Side-chain preferences of a minibinder against a winged helix DNA-binding protein

The binder covers a largely helical surface of its target, a winged helix DNA-binding protein. One target helix presents a ridge of leucine, tyrosine and phenylalanine side chains, followed by a more polar loop. What each sequence change does is inferred from a model's assessment of a predicted interface, so structures and outcomes alike are computed, not measured.

Target sequence: MLEDAFQAVYTKFKLHFYQKVFHRFATREATLTTVESFCMEGIMAMGEPTIAEFSRMMQISTPNAAYKIGSLVRKGYVEKIQSTTDRREYHLRPTQKYIDYYSISYSYLHTVIERVRERFSPEDVKKLEEMLVIINDELMPELQLPPRKAAPDKPAQPAPSPSAPPEE

Starting binder, 67 residues: GYTYEEIREFNQFAIKMIKENAIKNPDIQKQAREIAEKLKKVKKGDMAELEKIFKELKALFEKLVSQ

The target's ridge includes Leu15, Tyr18, Phe22 and Phe25. The binder meets it with Ile7, Phe10, Phe13, Ala14, Met17 and Asn21 from helix 1, and Phe54, Lys58, Phe61 and Val65 from helix 3. Every mutation is in the binder, and each variant is built from and compared with the parent, the best design so far.

1. This variant combines p.Glu9Arg, p.Phe13Asn and p.Lys19Met in helix 1. In the parent, Glu9 grazes target Thr33, Phe13 rests against target Tyr18 and Thr34, and Lys19 has no steady partner on the target. The variant is expected to bind far less tightly than the parent and is dropped. The model cannot place it reliably, and no single mutation can be blamed.

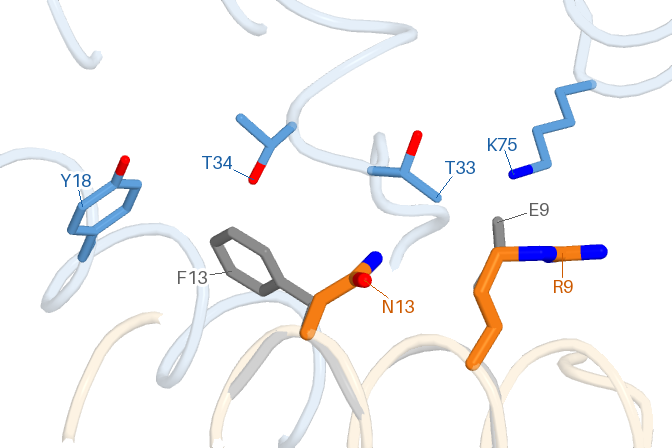
Mutations p.Phe13Asn and p.Glu9Arg on the parent's pose, with old side chains gray, new ones orange, and target Tyr18, Thr33, Thr34 and Lys75 blue. Dashes in these pictures mark polar contacts in a single prediction; the text goes by what most predictions agree on, which may be fewer bonds.

2. Mutation p.Tyr2Arg replaces a loop tyrosine that leans on target Arg28. Relative to the parent, predicted binding is essentially unchanged, so the parent stays. The binder shifts, and its Arg2 contacts target Phe25 and Arg28, hydrogen bonding to the backbone of the former. Repulsion between the two arginines may offset that bond.

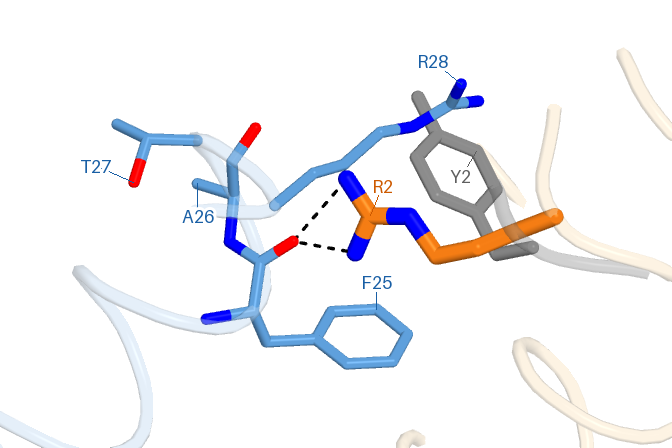
Mutation p.Tyr2Arg near target Phe25 and Arg28, with the parent laid onto the new pose.

3. Mutation p.Phe61Trp enlarges a helix 3 ring that sits among target Leu15, Tyr18, Gln19 and Phe22. Against the parent, it likely loses on predicted binding, and it is set aside. Tryptophan keeps the hydrophobic partners but gives up target Gln19, suggesting that the larger ring fits this spot less well.

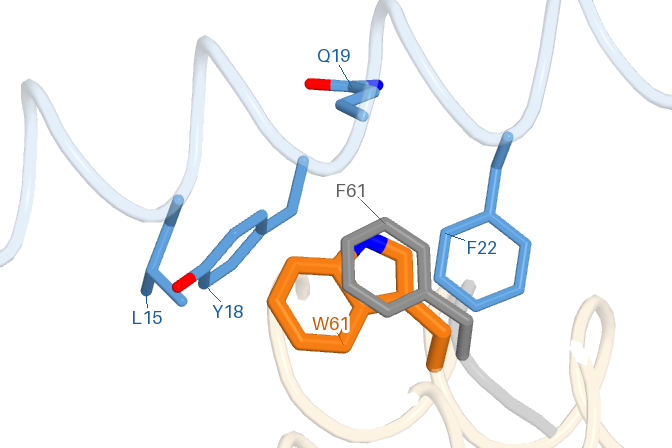
Mutation p.Phe61Trp among target Leu15, Tyr18, Gln19 and Phe22.

4. Mutation p.Ile7Val shortens a helix 1 side chain lying against target Phe25. For modelled binding to the target, the change is inconsequential, and it is not kept. Valine reaches the same ring, so either branched hydrophobic residue seems adequate.

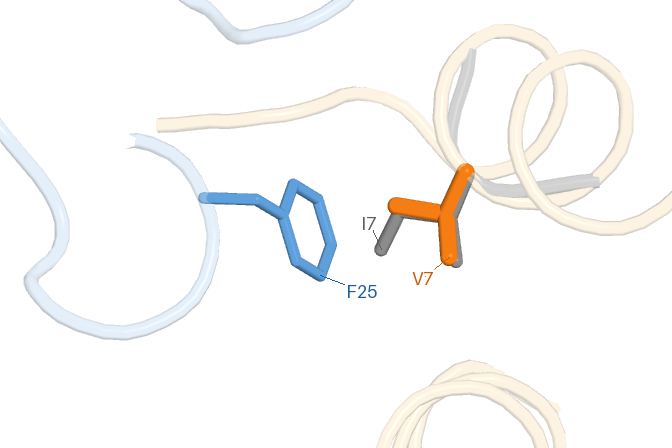
Mutation p.Ile7Val beside target Phe25, with the parent laid onto the new pose.

5. Mutation p.Met17Ala trims a helix 1 residue that spans target Tyr18 and Phe22. Per the model, it probably leaves recognition of the target intact, and the parent stays. Alanine retains only target Tyr18, so methionine's longer reach appears dispensable in this design.

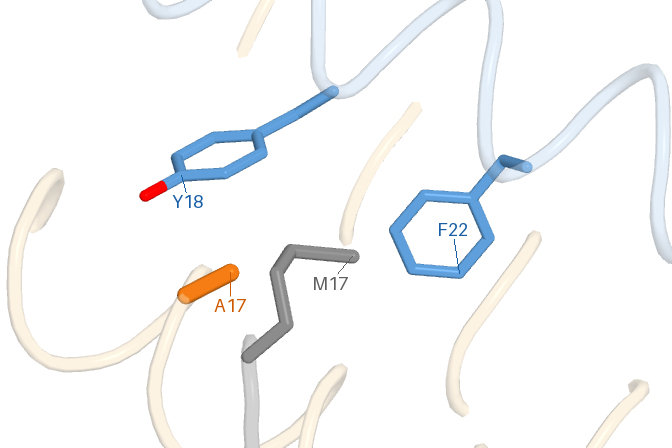
Mutation p.Met17Ala facing target Tyr18 and Phe22.

6. Mutation p.Asn21Asp turns a helix 1 amide that touches target Leu15 into an acid. The variant is predicted to bind less tightly than the parent and is discarded. Its placement is uncertain, but since the size hardly changes, one plausible cost is stripping water from a charge beside a leucine.

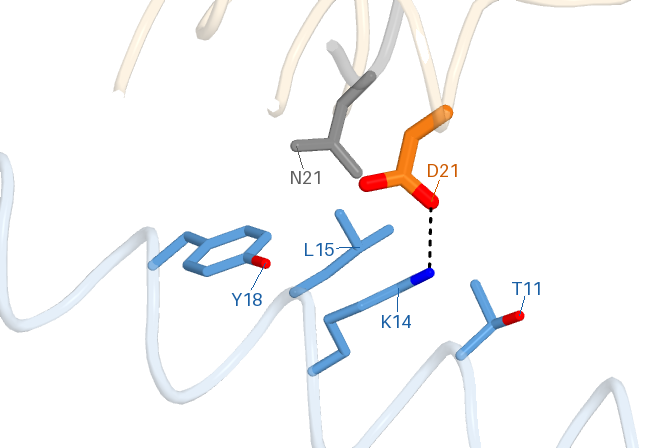
Mutation p.Asn21Asp near target Thr11, Lys14, Leu15 and Tyr18.

7. Here p.Ala14Val and p.Asn21Leu in helix 1 join p.Ala59Glu in helix 3. Binder Ala14 lies against target Phe22, binder Asn21 meets target Leu15, and binder Ala59 makes no lasting target contact. Relative to the parent, predicted binding deteriorates, and none of the three is kept. No dependable pose emerges. Valine might crowd target Phe22, but its effect cannot be separated from the others.

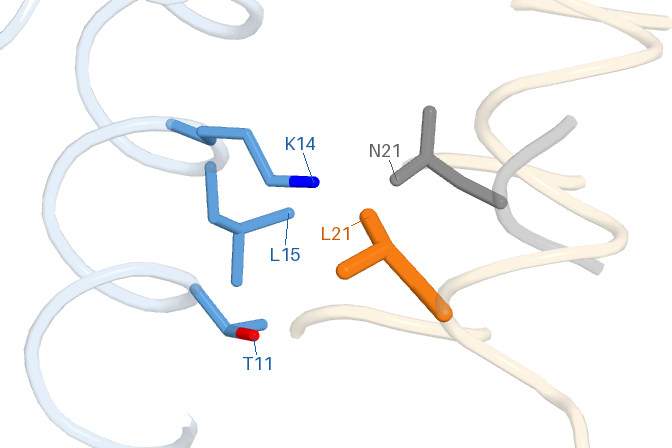
Mutation p.Asn21Leu near target Thr11, Lys14 and Leu15.

8. Mutation p.Gly1Leu adds a side chain at the binder's N-terminus, where glycine has no steady target contact. Against the parent, it likely ties on computed binding, so glycine remains. Leucine finds no stable partner either. Binder Tyr2 gains a hydrogen bond to the backbone of target Ala30, without evident benefit.

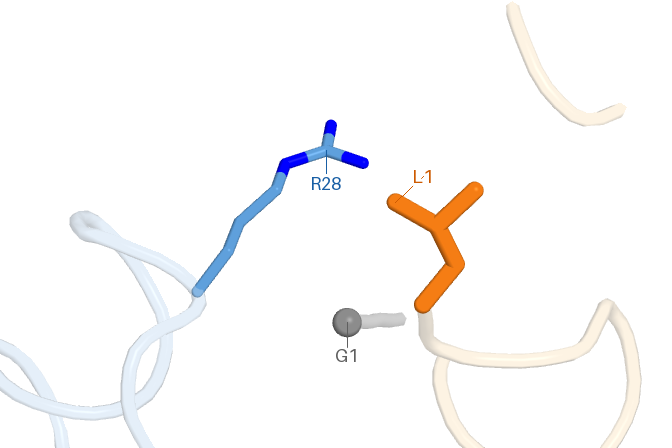
Mutation p.Gly1Leu shown with target Arg28.

9. Mutation p.Glu9Ala removes the helix 1 carboxylate that brushes target Thr33. For predicted binding, this makes little difference, and the parent stays. Alanine makes no steady contact with the target, which suggests that the glutamate's light touch contributes little.

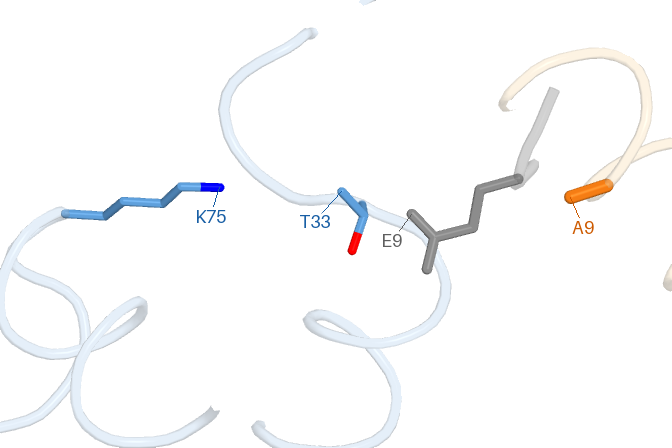
Mutation p.Glu9Ala shown with target Thr33 and Lys75.

10. This variant carries p.Glu9Leu, p.Phe13Gln and p.Met17Thr, all in helix 1. The old residues respectively graze target Thr33, cover target Tyr18 and Thr34, and bridge target Tyr18 and Phe22. Per the model, the set probably impairs recognition severely, and it is dropped. There is no trustworthy pose to inspect. Making both of these neighbours of target Tyr18 polar at once may be costly, although the variant does not isolate that effect.

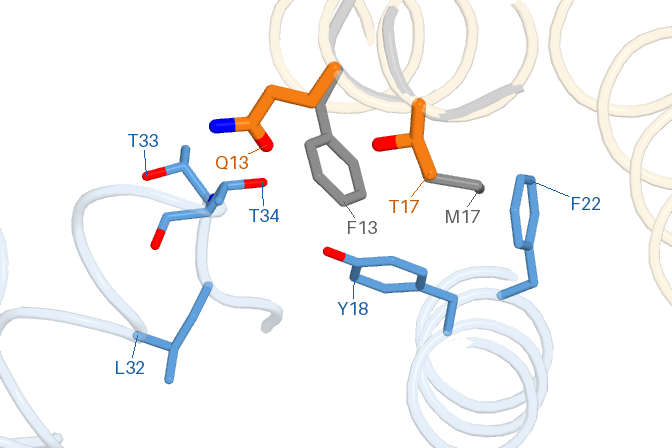
Mutations p.Phe13Gln and p.Met17Thr on the parent's pose, near target Tyr18, Phe22 and Thr34.

11. Mutations p.Glu6Leu and p.Met17Phe in helix 1 accompany p.Phe54Tyr in helix 3. Binder Glu6 just reaches target Lys75, binder Met17 meets target Tyr18 and Phe22, and binder Phe54 nestles against target Phe22, Phe25 and Ala26. By prediction, the variant should bind much less tightly than the parent, and it is discarded. The model settles on no clear arrangement. Extra bulk around target Phe22 is one possible cause, but the individual contributions are unknown.

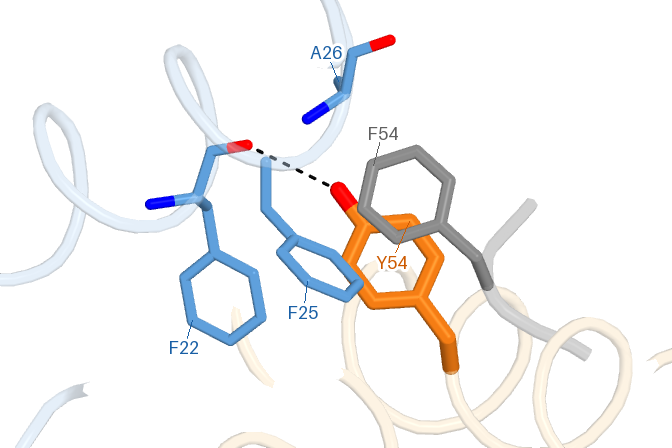
Mutation p.Phe54Tyr beside target Phe22, Phe25 and Ala26.

12. Mutation p.Phe54His alone changes that same helix 3 ring, the neighbour of target Phe22, Phe25 and Ala26. Against the parent, it likely loses on modelled binding, so phenylalanine stays. The new contacts cannot be assigned with confidence, but a smaller, polar imidazole is plausibly a poorer match for this nonpolar patch.

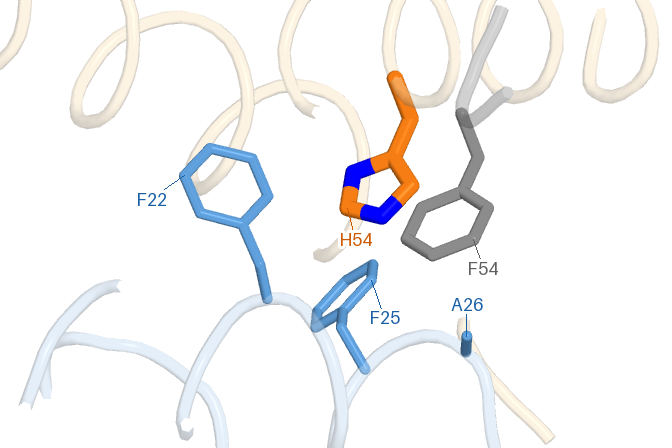
Mutation p.Phe54His beside target Phe22, Phe25 and Ala26.

13. This variant combines p.Tyr2Arg in the loop with p.Glu6Asp and p.Phe13Asn in helix 1. The old residues respectively lean on target Arg28, skim target Lys75, and cover target Tyr18 and Thr34. For predicted binding, the combination is beneficial, and it becomes the parent. Binder Arg2 again hydrogen bonds to the backbone of target Phe25, close to the like charge of target Arg28. Binder Asp6 contacts target Thr33 and forms a salt bridge with target Lys75, despite lying near target Glu36. Binder Asn13 only brushes target Val35. The salt bridge is an attractive explanation, but p.Glu6Asp is not tested alone. Since variant 1 also carries p.Phe13Asn, losing that ring is evidently tolerable in some combinations.

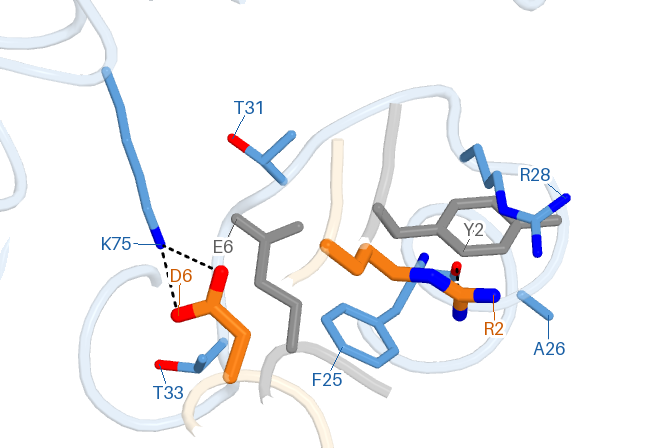
Mutations p.Tyr2Arg and p.Glu6Asp with target Phe25, Arg28, Thr33 and Lys75.

14. Mutation p.Gly1Tyr puts a ring on the terminal loop residue, which has no steady hold on the target. Per the model, it probably impairs recognition relative to the new parent, and it is not kept. Tyrosine makes no lasting target contact either, so the contacts do not explain the loss.

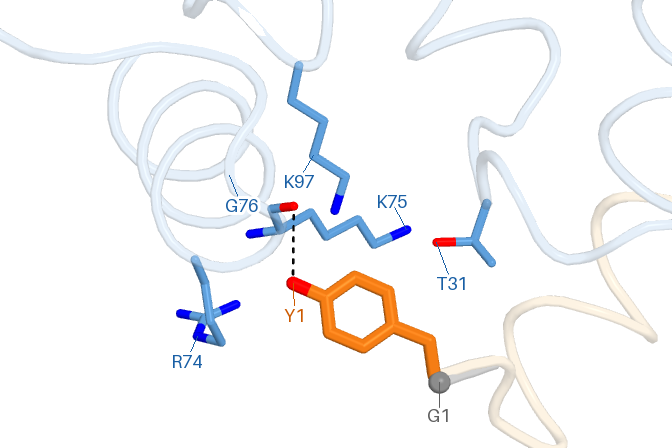
Mutation p.Gly1Tyr shown with target Thr31, Arg74, Lys75 and Lys97.

15. Mutation p.Val65Asn replaces a helix 3 valine that rests on target Leu15. The variant is expected to bind far less tightly than the parent and is dropped. Asparagine only grazes target Leu15 and Gln19, and binder Met17 loses target Phe22. Variant 5 gives up that second contact without apparent cost, so weaker hydrophobic packing at target Leu15 is the likelier cause.

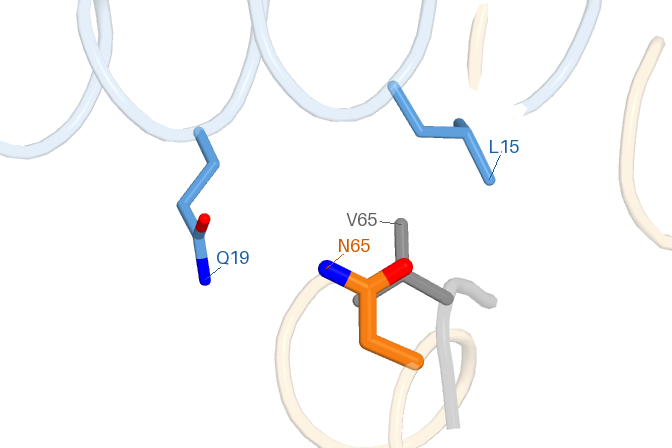
Mutation p.Val65Asn near target Leu15 and Gln19.

16. Mutation p.Glu9Phe replaces a helix 1 glutamate that, in this parent, lies against target Thr33. Relative to the parent, computed binding deteriorates, and glutamate stays. The ring meets target Thr34 and Phe38, while binder Asp6 gains hydrogen bonds to the backbone and side chain of target Thr34. These additions do not explain the result, a reminder that new contacts need not make a better interface.

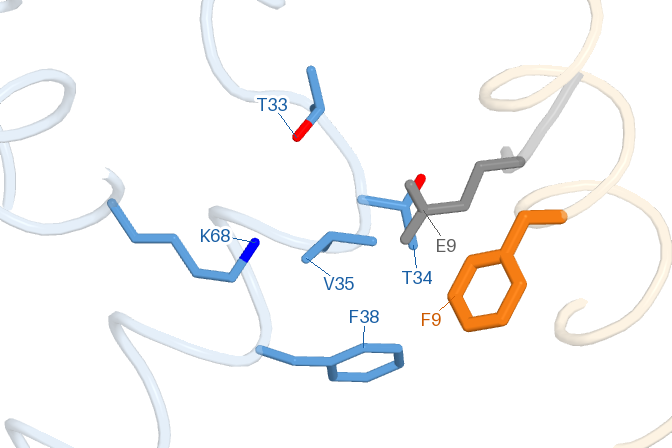
Mutation p.Glu9Phe near target Thr33, Thr34, Val35 and Phe38.

17. Mutation p.Lys58Tyr replaces a helix 3 lysine that now lies across target Phe22 and Ala26. Against the parent, it likely wins on predicted binding, and it is carried forward. Tyrosine keeps both partners and adds target His23. A broad, rigid ring probably covers this aromatic surface better than a flexible, charged chain.

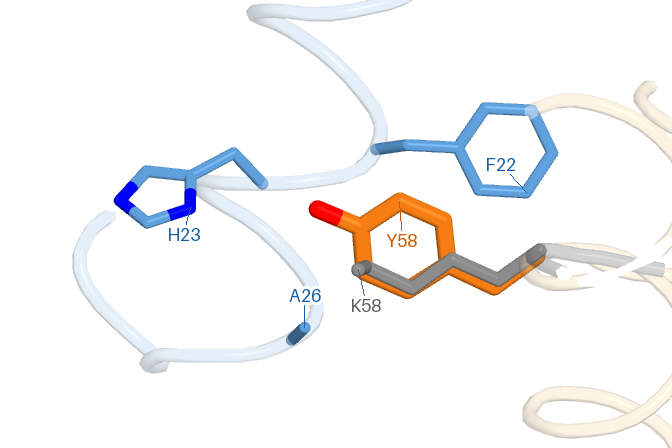
Mutation p.Lys58Tyr beside target Phe22, His23 and Ala26.

18. Mutation p.Lys16Pro changes a helix 1 lysine with no steady target partner. For modelled binding, it is beneficial, and it is kept. Proline makes only glancing contact with Pro165, in a loop near the target's C-terminus. That hardly explains the gain, particularly as proline lacks a backbone NH and usually strains a helix.

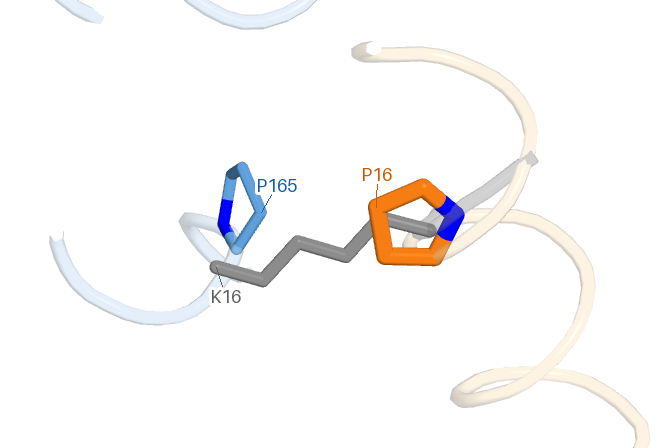
Mutation p.Lys16Pro near target Pro165.

The best design overall is variant 18, carrying p.Tyr2Arg, p.Glu6Asp, p.Phe13Asn, p.Lys16Pro and p.Lys58Tyr. It is predicted to bind far better than the starting design, and its interface is modelled with confidence.

Final binder: GRTYEDIREFNQNAIPMIKENAIKNPDIQKQAREIAEKLKKVKKGDMAELEKIFKELYALFEKLVSQ

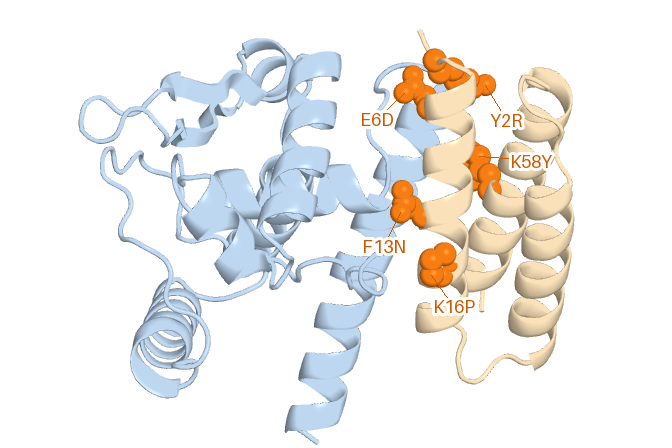
The whole final complex, with the target pale blue, the binder pale orange, and side chains that differ from the start as orange spheres.

The predictions favor a binder that covers the target's ridge with hydrophobic side chains. On binder helix 3, that means Phe54 against target Phe22 and Phe25, Tyr58 extending to target His23, and Phe61 and Val65 over target Leu15. On helix 1, binder Phe10 reaches from the ridge to the adjoining loop, though it is never mutated, and binder Ala14 sits against target Phe22. In the starting design, binder position 7 accepts valine and position 17 accepts alanine.

Around this core, the favored design places polar partners. Binder Asp6 pairs with target Lys75, and binder Arg2 bonds to the backbone of target Phe25, although their benefit appears only together with p.Phe13Asn. Binder Asn21 and Glu62 hydrogen bond to target Lys14 and Gln19, respectively. Proline at binder position 16 is favored for no clear reason and makes a poor general rule.

The predictions argue against polar replacements at binder positions 54 and 65, tryptophan at 61, aspartate at 21, and the aromatic rings tried at 1 and 9. They favor a well-fitted nonpolar face on the ridge, with charges and hydrogen bonds at its rim.